# Nanobody mutations at an acidic surface of an Enterococcus DUF4809 family protein

The site considered here, on a DUF4809 family protein from Enterococcus, places many carboxylates beside small nonpolar patches. A binder must cover those patches while compensating for the water it strips from nearby charged groups. All structures and binding outcomes below are computed, not measured.

Target sequence, possibly a single domain: MEKATITTREFLVEGGCNACGLINCCTYTLHFTDSPDQTVENMDEAALVTAIALKGGWRQGTEPVGIGEDAIYFQKDGEKIYFEEDNFKTTFKKGSTTITCPKYKVHDRQDLPAIFAKTNEVLTSLFQLPAYDFVMVD

Starting nanobody (VHH) sequence: DVQLVESGGGVVQPGGSLRLSCVASGYTFSLRVMGWYRQAPGKEREKVAHILFFGGTDYADSAKGRFTISRDESKNTVYLQMNSLRPEDTAAYYCRAGLGLRSDAYWGQGTLVTVSS

A model of the two together, with the target as the first chain:
């Protein structure tokens, strides 16, 4: 089992509308023992799987699937894994196998155990990468 | 609520260069993937380049080797450096941003690029 530590930085940003005011936001930094740090704005399966897949030698690409629309994929050694993210879900698809991850509207620490578990499911079953022990450092 | 504003378009001779910019404002934390598309008169909108989160890039075949996409996260800006321009590159160029590359995206209003003698 590999290890990654996670540190956080909290801050306030404008809510994106005139009346919304300030909202709490967070960035996360992933610390790997043998690779450069990676910073993400939302900690979810999309961010964790992408960071670890790139570290594991997978490359990203896109291909057209409609007018103005592309599919994103990871590719390594003749294998392709498709990735989609929208406001409701994140999906990873390898052949006929699909793993779907929920979206979390407000990021909080209660969701992290589920996010880590689902991330490890995707890494081990689709990407053939080791599972990670994710440790939050407060 | 996100706004994308393109700039840098214009008229240029074949072989010339232009640098397009797209500035994102508002709630930009949902902008994991950004890219450039173009649409020539009478044609469908087509991919030019994407920049994915963690910096991965992808290019249409017509852009490879001539165009470079880059991102300055501190300014919420994505760039398209276009070199060795050809008349067939004449189009309206649109910035796109969102979580992914499907229909859930924000689009700019476009900036016109004309390549002609």

Numbering is sequential along each chain and follows no antibody scheme. Residues belong to the binder unless labelled as the target's. Each design is built on, and compared with, the parent sequence, meaning the best one so far.

## Design 1: F54L and G100N

Probably, F54L with G100N leaves the binder holding the target more tightly. In CDR2, leucine keeps the phenylalanine's contacts with target Q38 and helical T50, A51 and L54, giving up target V40. In CDR3, G100 only grazes the target, whereas asparagine hydrogen-bonds to the backbone of target E85. Either mutation could be responsible, and both enter the parent sequence.

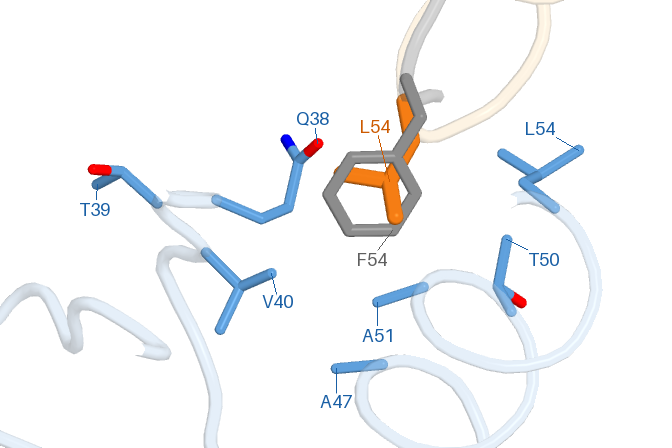
F54L beside target Q38, V40, T50, A51 and L54, with the old side chain gray, the new one orange and target residues blue. The close-ups each come from a single predicted structure, whose polar contacts are dashed; the text counts only contacts that most of the models share.

## Design 2: F29K and L52S

The F29K/L52S variant is predicted to engage the target far less strongly than the parent sequence. In CDR1, F29 lies against target F11, V13, C25 and E41, while K29 instead hydrogen-bonds to target C26 and N42. In CDR2, serine trades leucine's packing against target Q60, T62 and I72 for a hydrogen bond to target Q60. The polar contacts apparently fail to repay the lost packing, though neither mutation is isolated.

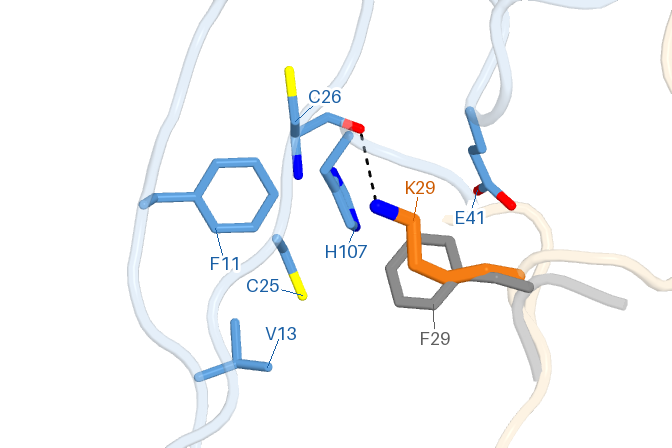
F29K with target F11, V13, C25, C26 and E41.

## Design 3: L52D and L101A

Per the model, binding after L52D and L101A moves sharply downward. No reliable complex emerges, so the new contacts are unknown. In the parent sequence, L52 and CDR3 residue L101 both cover target T62 and I72. Shortening one and bringing a carboxylate to an already acidic surface with the other could each be costly.

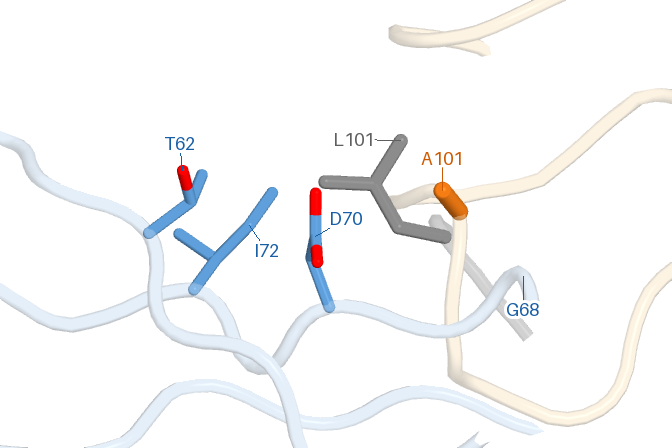
L101A with target T62, D70 and I72.

## Design 4: L54F and R102N

If L54F and R102N are made, binding is likely to be much poorer. The model cannot place this binder with confidence. The pair restores the starting phenylalanine beside the target helix and removes the CDR3 arginine that forms a salt bridge with target E84. This design alone cannot separate their effects.

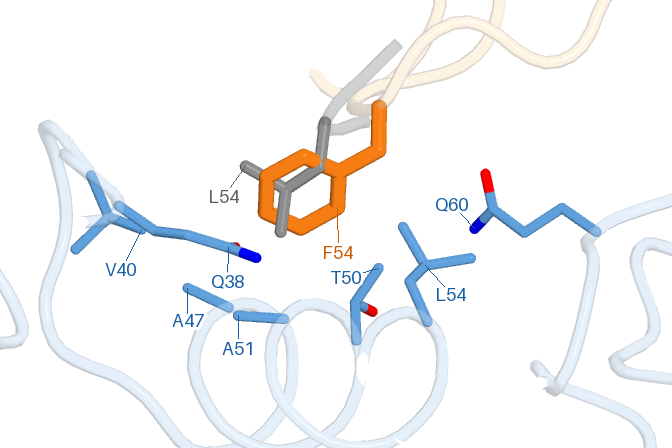
L54F with target Q38, T50, A51 and L54.

## Design 5: G56F

Against the target, the G56F variant is predicted to perform about on par with the parent sequence. This CDR2 glycine only brushes target Q60, while phenylalanine rests on target Q60 and G61. However, L52 loses contact with target Q60 and T62, and F53 loses its backbone hydrogen bond to target Q60. Gains and losses may cancel, and the mutation is not kept.

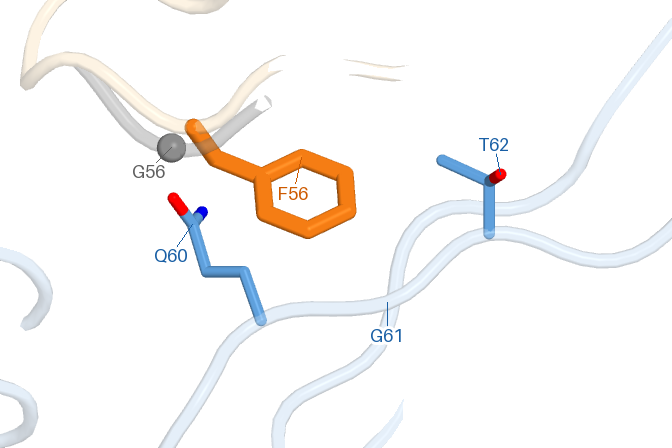
G56F with target Q60, G61 and T62.

## Design 6: R102N

R102N alone probably leaves the binder holding the target much less tightly. Asparagine still touches target E69 and hydrogen-bonds to the backbone of target D70, but the salt bridge to target E84 disappears. A short, neutral amide seems a poor substitute for a long cation among these carboxylates. This mutation could by itself explain the drop in design 4.

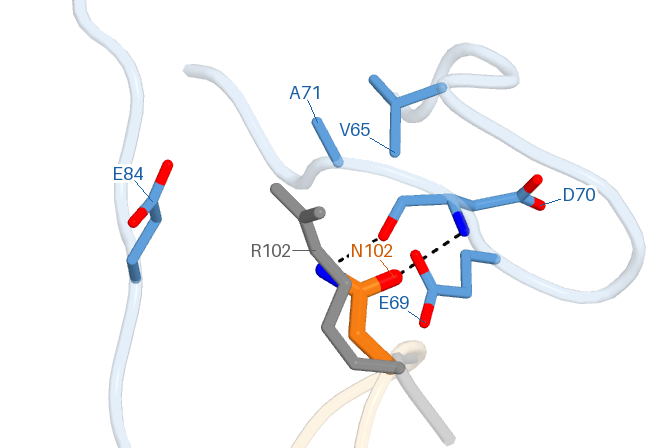
R102N with target E69, D70 and E84.

## Design 7: R32L and R102K

The R32L/R102K variant is expected to engage the target far more weakly than the parent sequence. R32, in CDR1, forms salt bridges with target D44 and E85, whereas leucine finds no stable partner, and the binder shifts on the target. K102 preserves the salt bridge to target E84. Suspicion therefore falls on R32L, although the lysine may contribute.

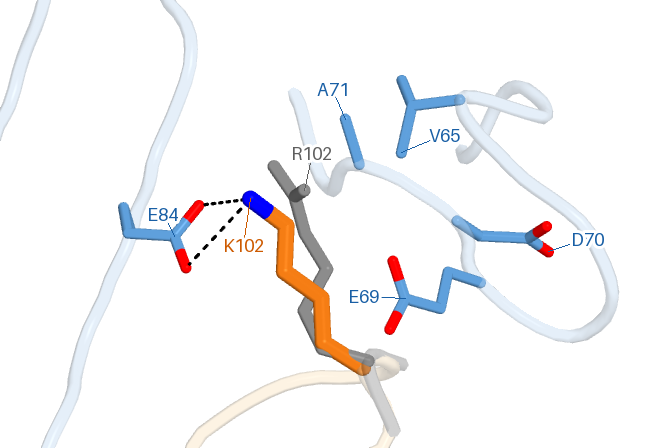
R102K with target E69 and E84.

## Design 8: L54T

Modelled binding after L54T falls steeply relative to the parent sequence. Threonine leaves target Q38, T50, A51 and L54 and hydrogen-bonds to target Q60 instead. Since phenylalanine and leucine both reach the helix, the likely cause is a side chain too short and polar to cover that patch.

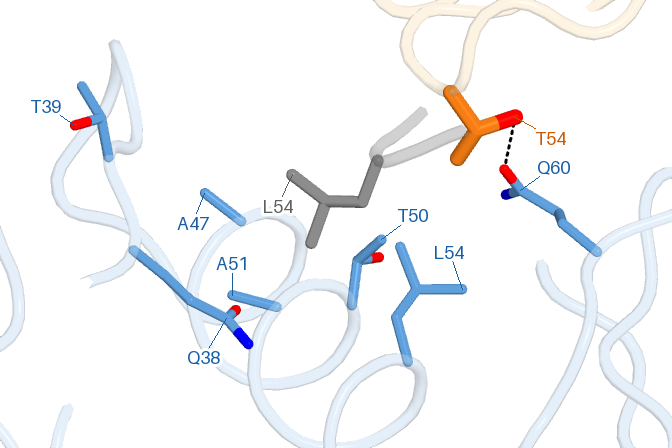
L54T with target Q38, T50, A51, L54 and Q60.

## Design 9: R32Y

With R32Y, binding is likely to be far poorer. Tyrosine, like leucine, makes no lasting contact, and the salt bridges to target D44 and E85 are gone. New contacts between S30 and target E41 do not make up the difference. This single mutation suggests that arginine's charge pairing is valuable despite the nearby positive charge of target K103.

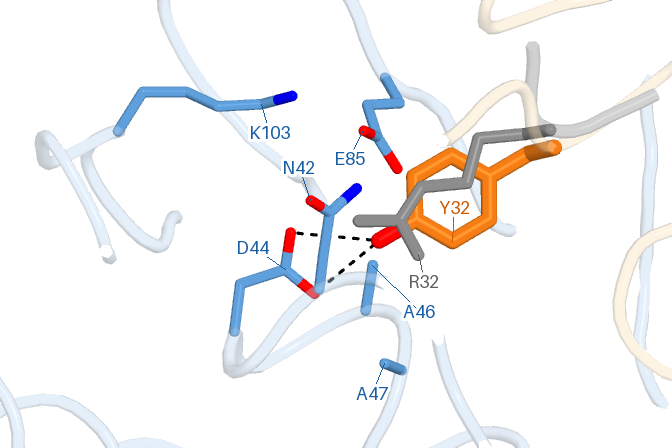
R32Y with target D44, E85 and K103.

## Design 10: R32T and L101I

The R32T/L101I variant is predicted to perform far worse than the parent sequence. No dependable binding geometry is found. Threonine removes the charge that faces target D44 and E85, while isoleucine adds a branch next to the backbone that hydrogen-bonds with target D70. Losing R32 may suffice, so little can be concluded about isoleucine.

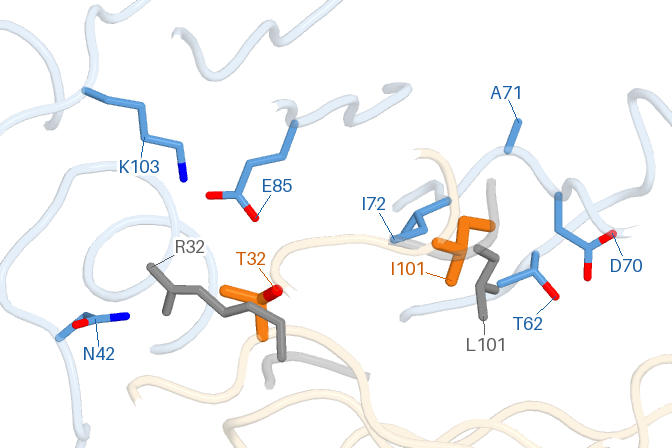
L101I and R32T with target D70, I72, E85 and K103.

## Design 11: L99A

L99A probably leaves the binder gripping the target less tightly. The CDR3 leucine lies along target E85, D86 and N87, while alanine only skims target E85. Polar residues also offer carbon surfaces for packing, and a methyl group appears too short to use them.

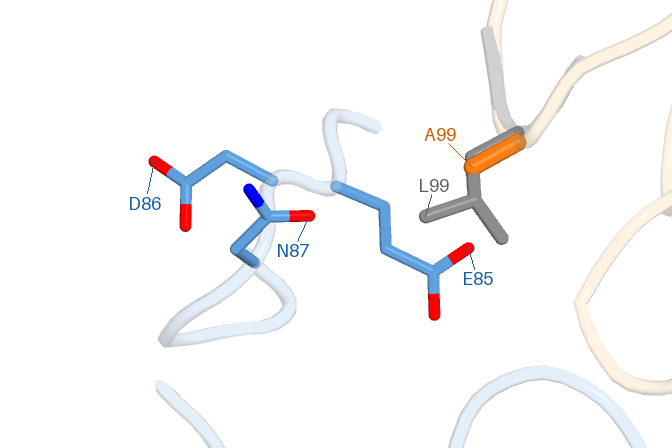
L99A with target E85, D86 and N87.

## Design 12: F53L

The F53L variant is predicted to engage the target much more strongly than the parent sequence. This CDR2 side chain moves from target A47 and T50 to target A46 and T50, keeping its backbone hydrogen bond to target Q60.

Elsewhere, framework Y37 gains contact with target G68 and a hydrogen bond to target D70, and framework E44 meets target I67. D58 no longer sits near the like charge of target D70, although K47 loses its salt bridge to that residue. The smaller, more flexible leucine may let the whole binder seat better. F53L joins the parent sequence.

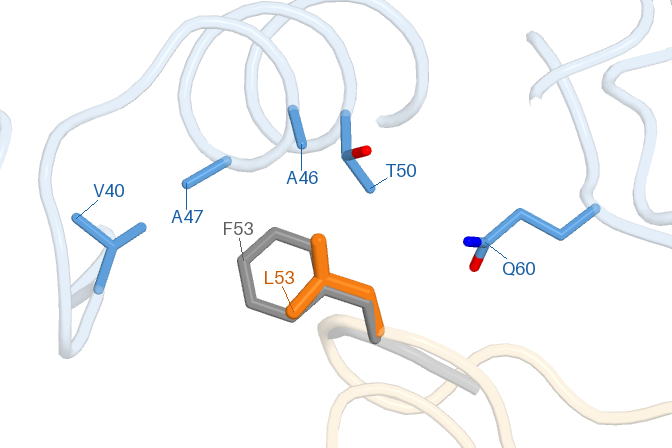
F53L with target A46, A47, T50 and Q60.

## Design 13: F29Y

Per the model, binding after F29Y moves neither clearly up nor down. F29 now touches target C25, and tyrosine touches target V13 instead. Exchanging one small nonpolar contact for another seems to matter little, and the parent sequence keeps phenylalanine.

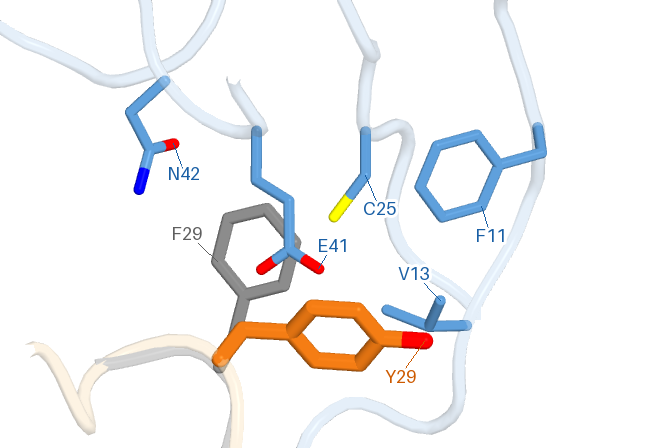
F29Y with target V13 and C25.

## Design 14: G56F

If G56F is made in the parent sequence that now carries L53, binding is likely to be comparable. Glycine's backbone hydrogen bond to target Q60 gives way to packing against target R59 and Q60. The position accommodates a ring in both backgrounds without evident benefit, so glycine stays.

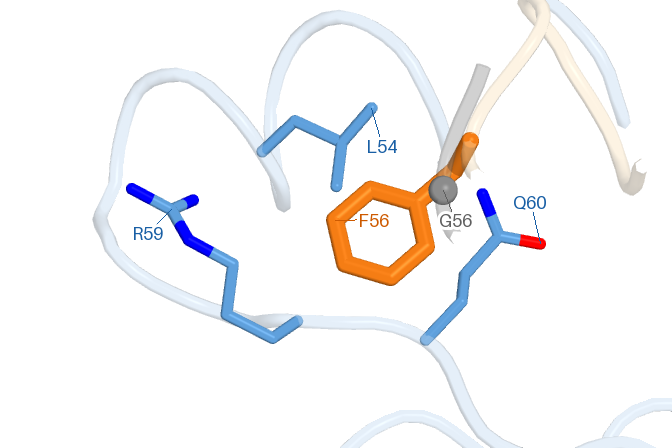
G56F with target R59 and Q60.

## Design 15: L52Y

The L52Y variant is expected to perform worse than the parent sequence. Tyrosine meets the same target residues as leucine: Q60, G61, T62 and I72. New salt bridges form elsewhere, but framework contacts with target I67, G68 and the target T62 backbone are lost. The local contacts do not explain the decline, though the larger ring may disturb how the binder sits.

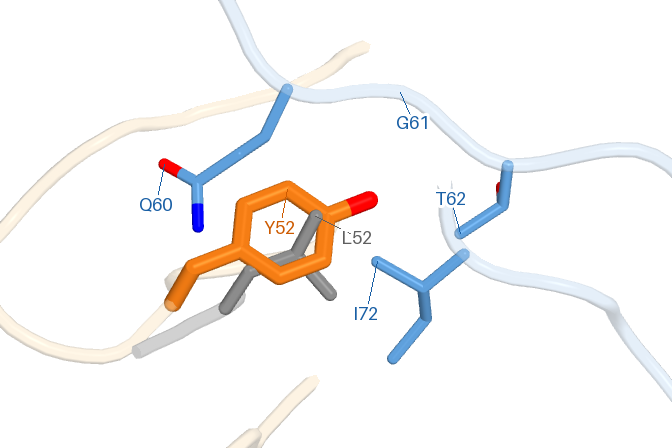
L52Y with target Q60, G61, T62 and I72.

## Design 16: L101P

Probably, L101P leaves the binder holding the target far less tightly. Proline retains both the packing against target D70 and I72 and the backbone hydrogen bond with target D70, so these contacts offer no explanation. Its ring may constrain CDR3 unfavorably, which would fit the loss of contact between L99 and target N87.

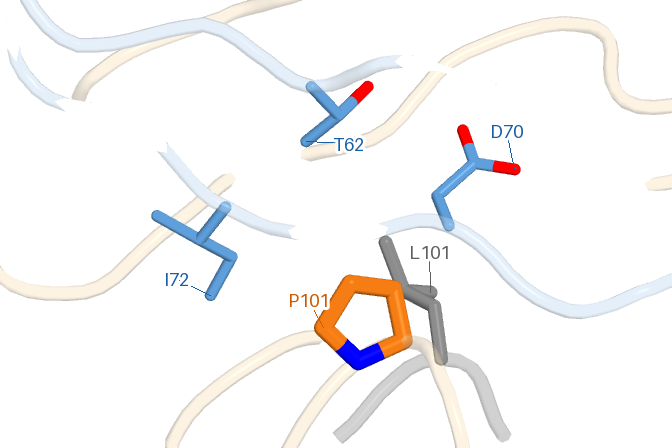
L101P with target T62, D70 and I72.

## Design 17: L53Q

The L53Q variant is predicted to engage the target much less strongly than the parent sequence. Glutamine leaves target A46 and T50, loses the backbone hydrogen bond to target Q60, and only grazes target V40 and E41. The Y37 and E44 contacts gained in design 12 also vanish. With phenylalanine and leucine both reaching the helix, this position appears to need nonpolar character as well as a suitable size.

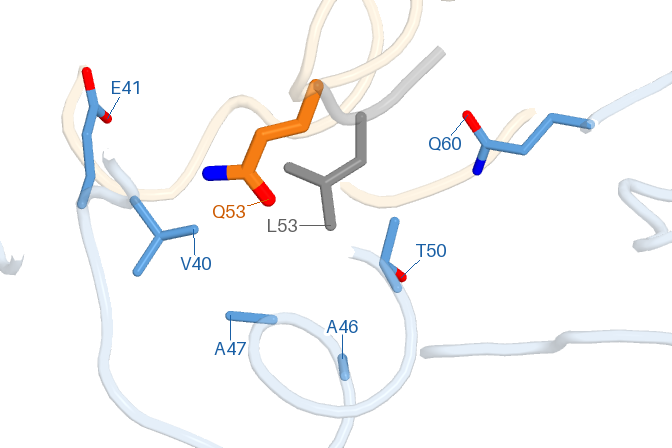
L53Q with target V40, E41, A46, T50 and Q60.

## Final design

The best design overall is design 12, which carries F53L, F54L and G100N. Its interface is modelled with confidence, and its predicted binding is far better than that of the starting nanobody.

Final sequence: DVQLVESGGGVVQPGGSLRLSCVASGYTFSLRVMGWYRQAPGKEREKVAHILLLGGTDYADSAKGRFTISRDESKNTVYLQMNSLRPEDTAAYYCRAGLNLRSDAYWGQGTLVTVSS

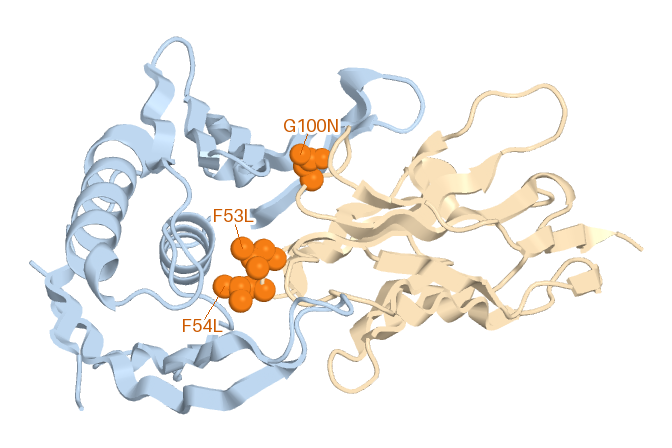
The whole final complex, with the target pale blue, the binder pale orange and the side chains that differ from the start as orange spheres.

## What this target wants from a binder

The predictions favor a nonpolar CDR2, with leucines at 53 and 54 against the target helix spanning A46 to L54, and at 52 against target Q60 to T62 and I72. Leucine's advantage over phenylalanine is isolated only at 53. In CDR3, they favor L99 along target E85 to N87 and L101 over target D70 and I72. N100 adds a hydrogen bond to the backbone of target E85, although its own contribution is untested.

For the acidic residues, the predictions favor arginine at 32, facing target D44 and E85, and at 102, facing target E84. Lysine can form the latter salt bridge but is never examined alone. Framework Y37, E44 and K47 extend the modelled interface, while tyrosine at 29 and phenylalanine at 56 are tolerated without gain.

The predictions argue against neutral residues at 32 or 102, polar ones at 53 or 54, alanine at 99, tyrosine at 52 and proline at 101. At this site, a new hydrogen bond is not expected to repay the loss of a salt bridge or a well-fitted leucine.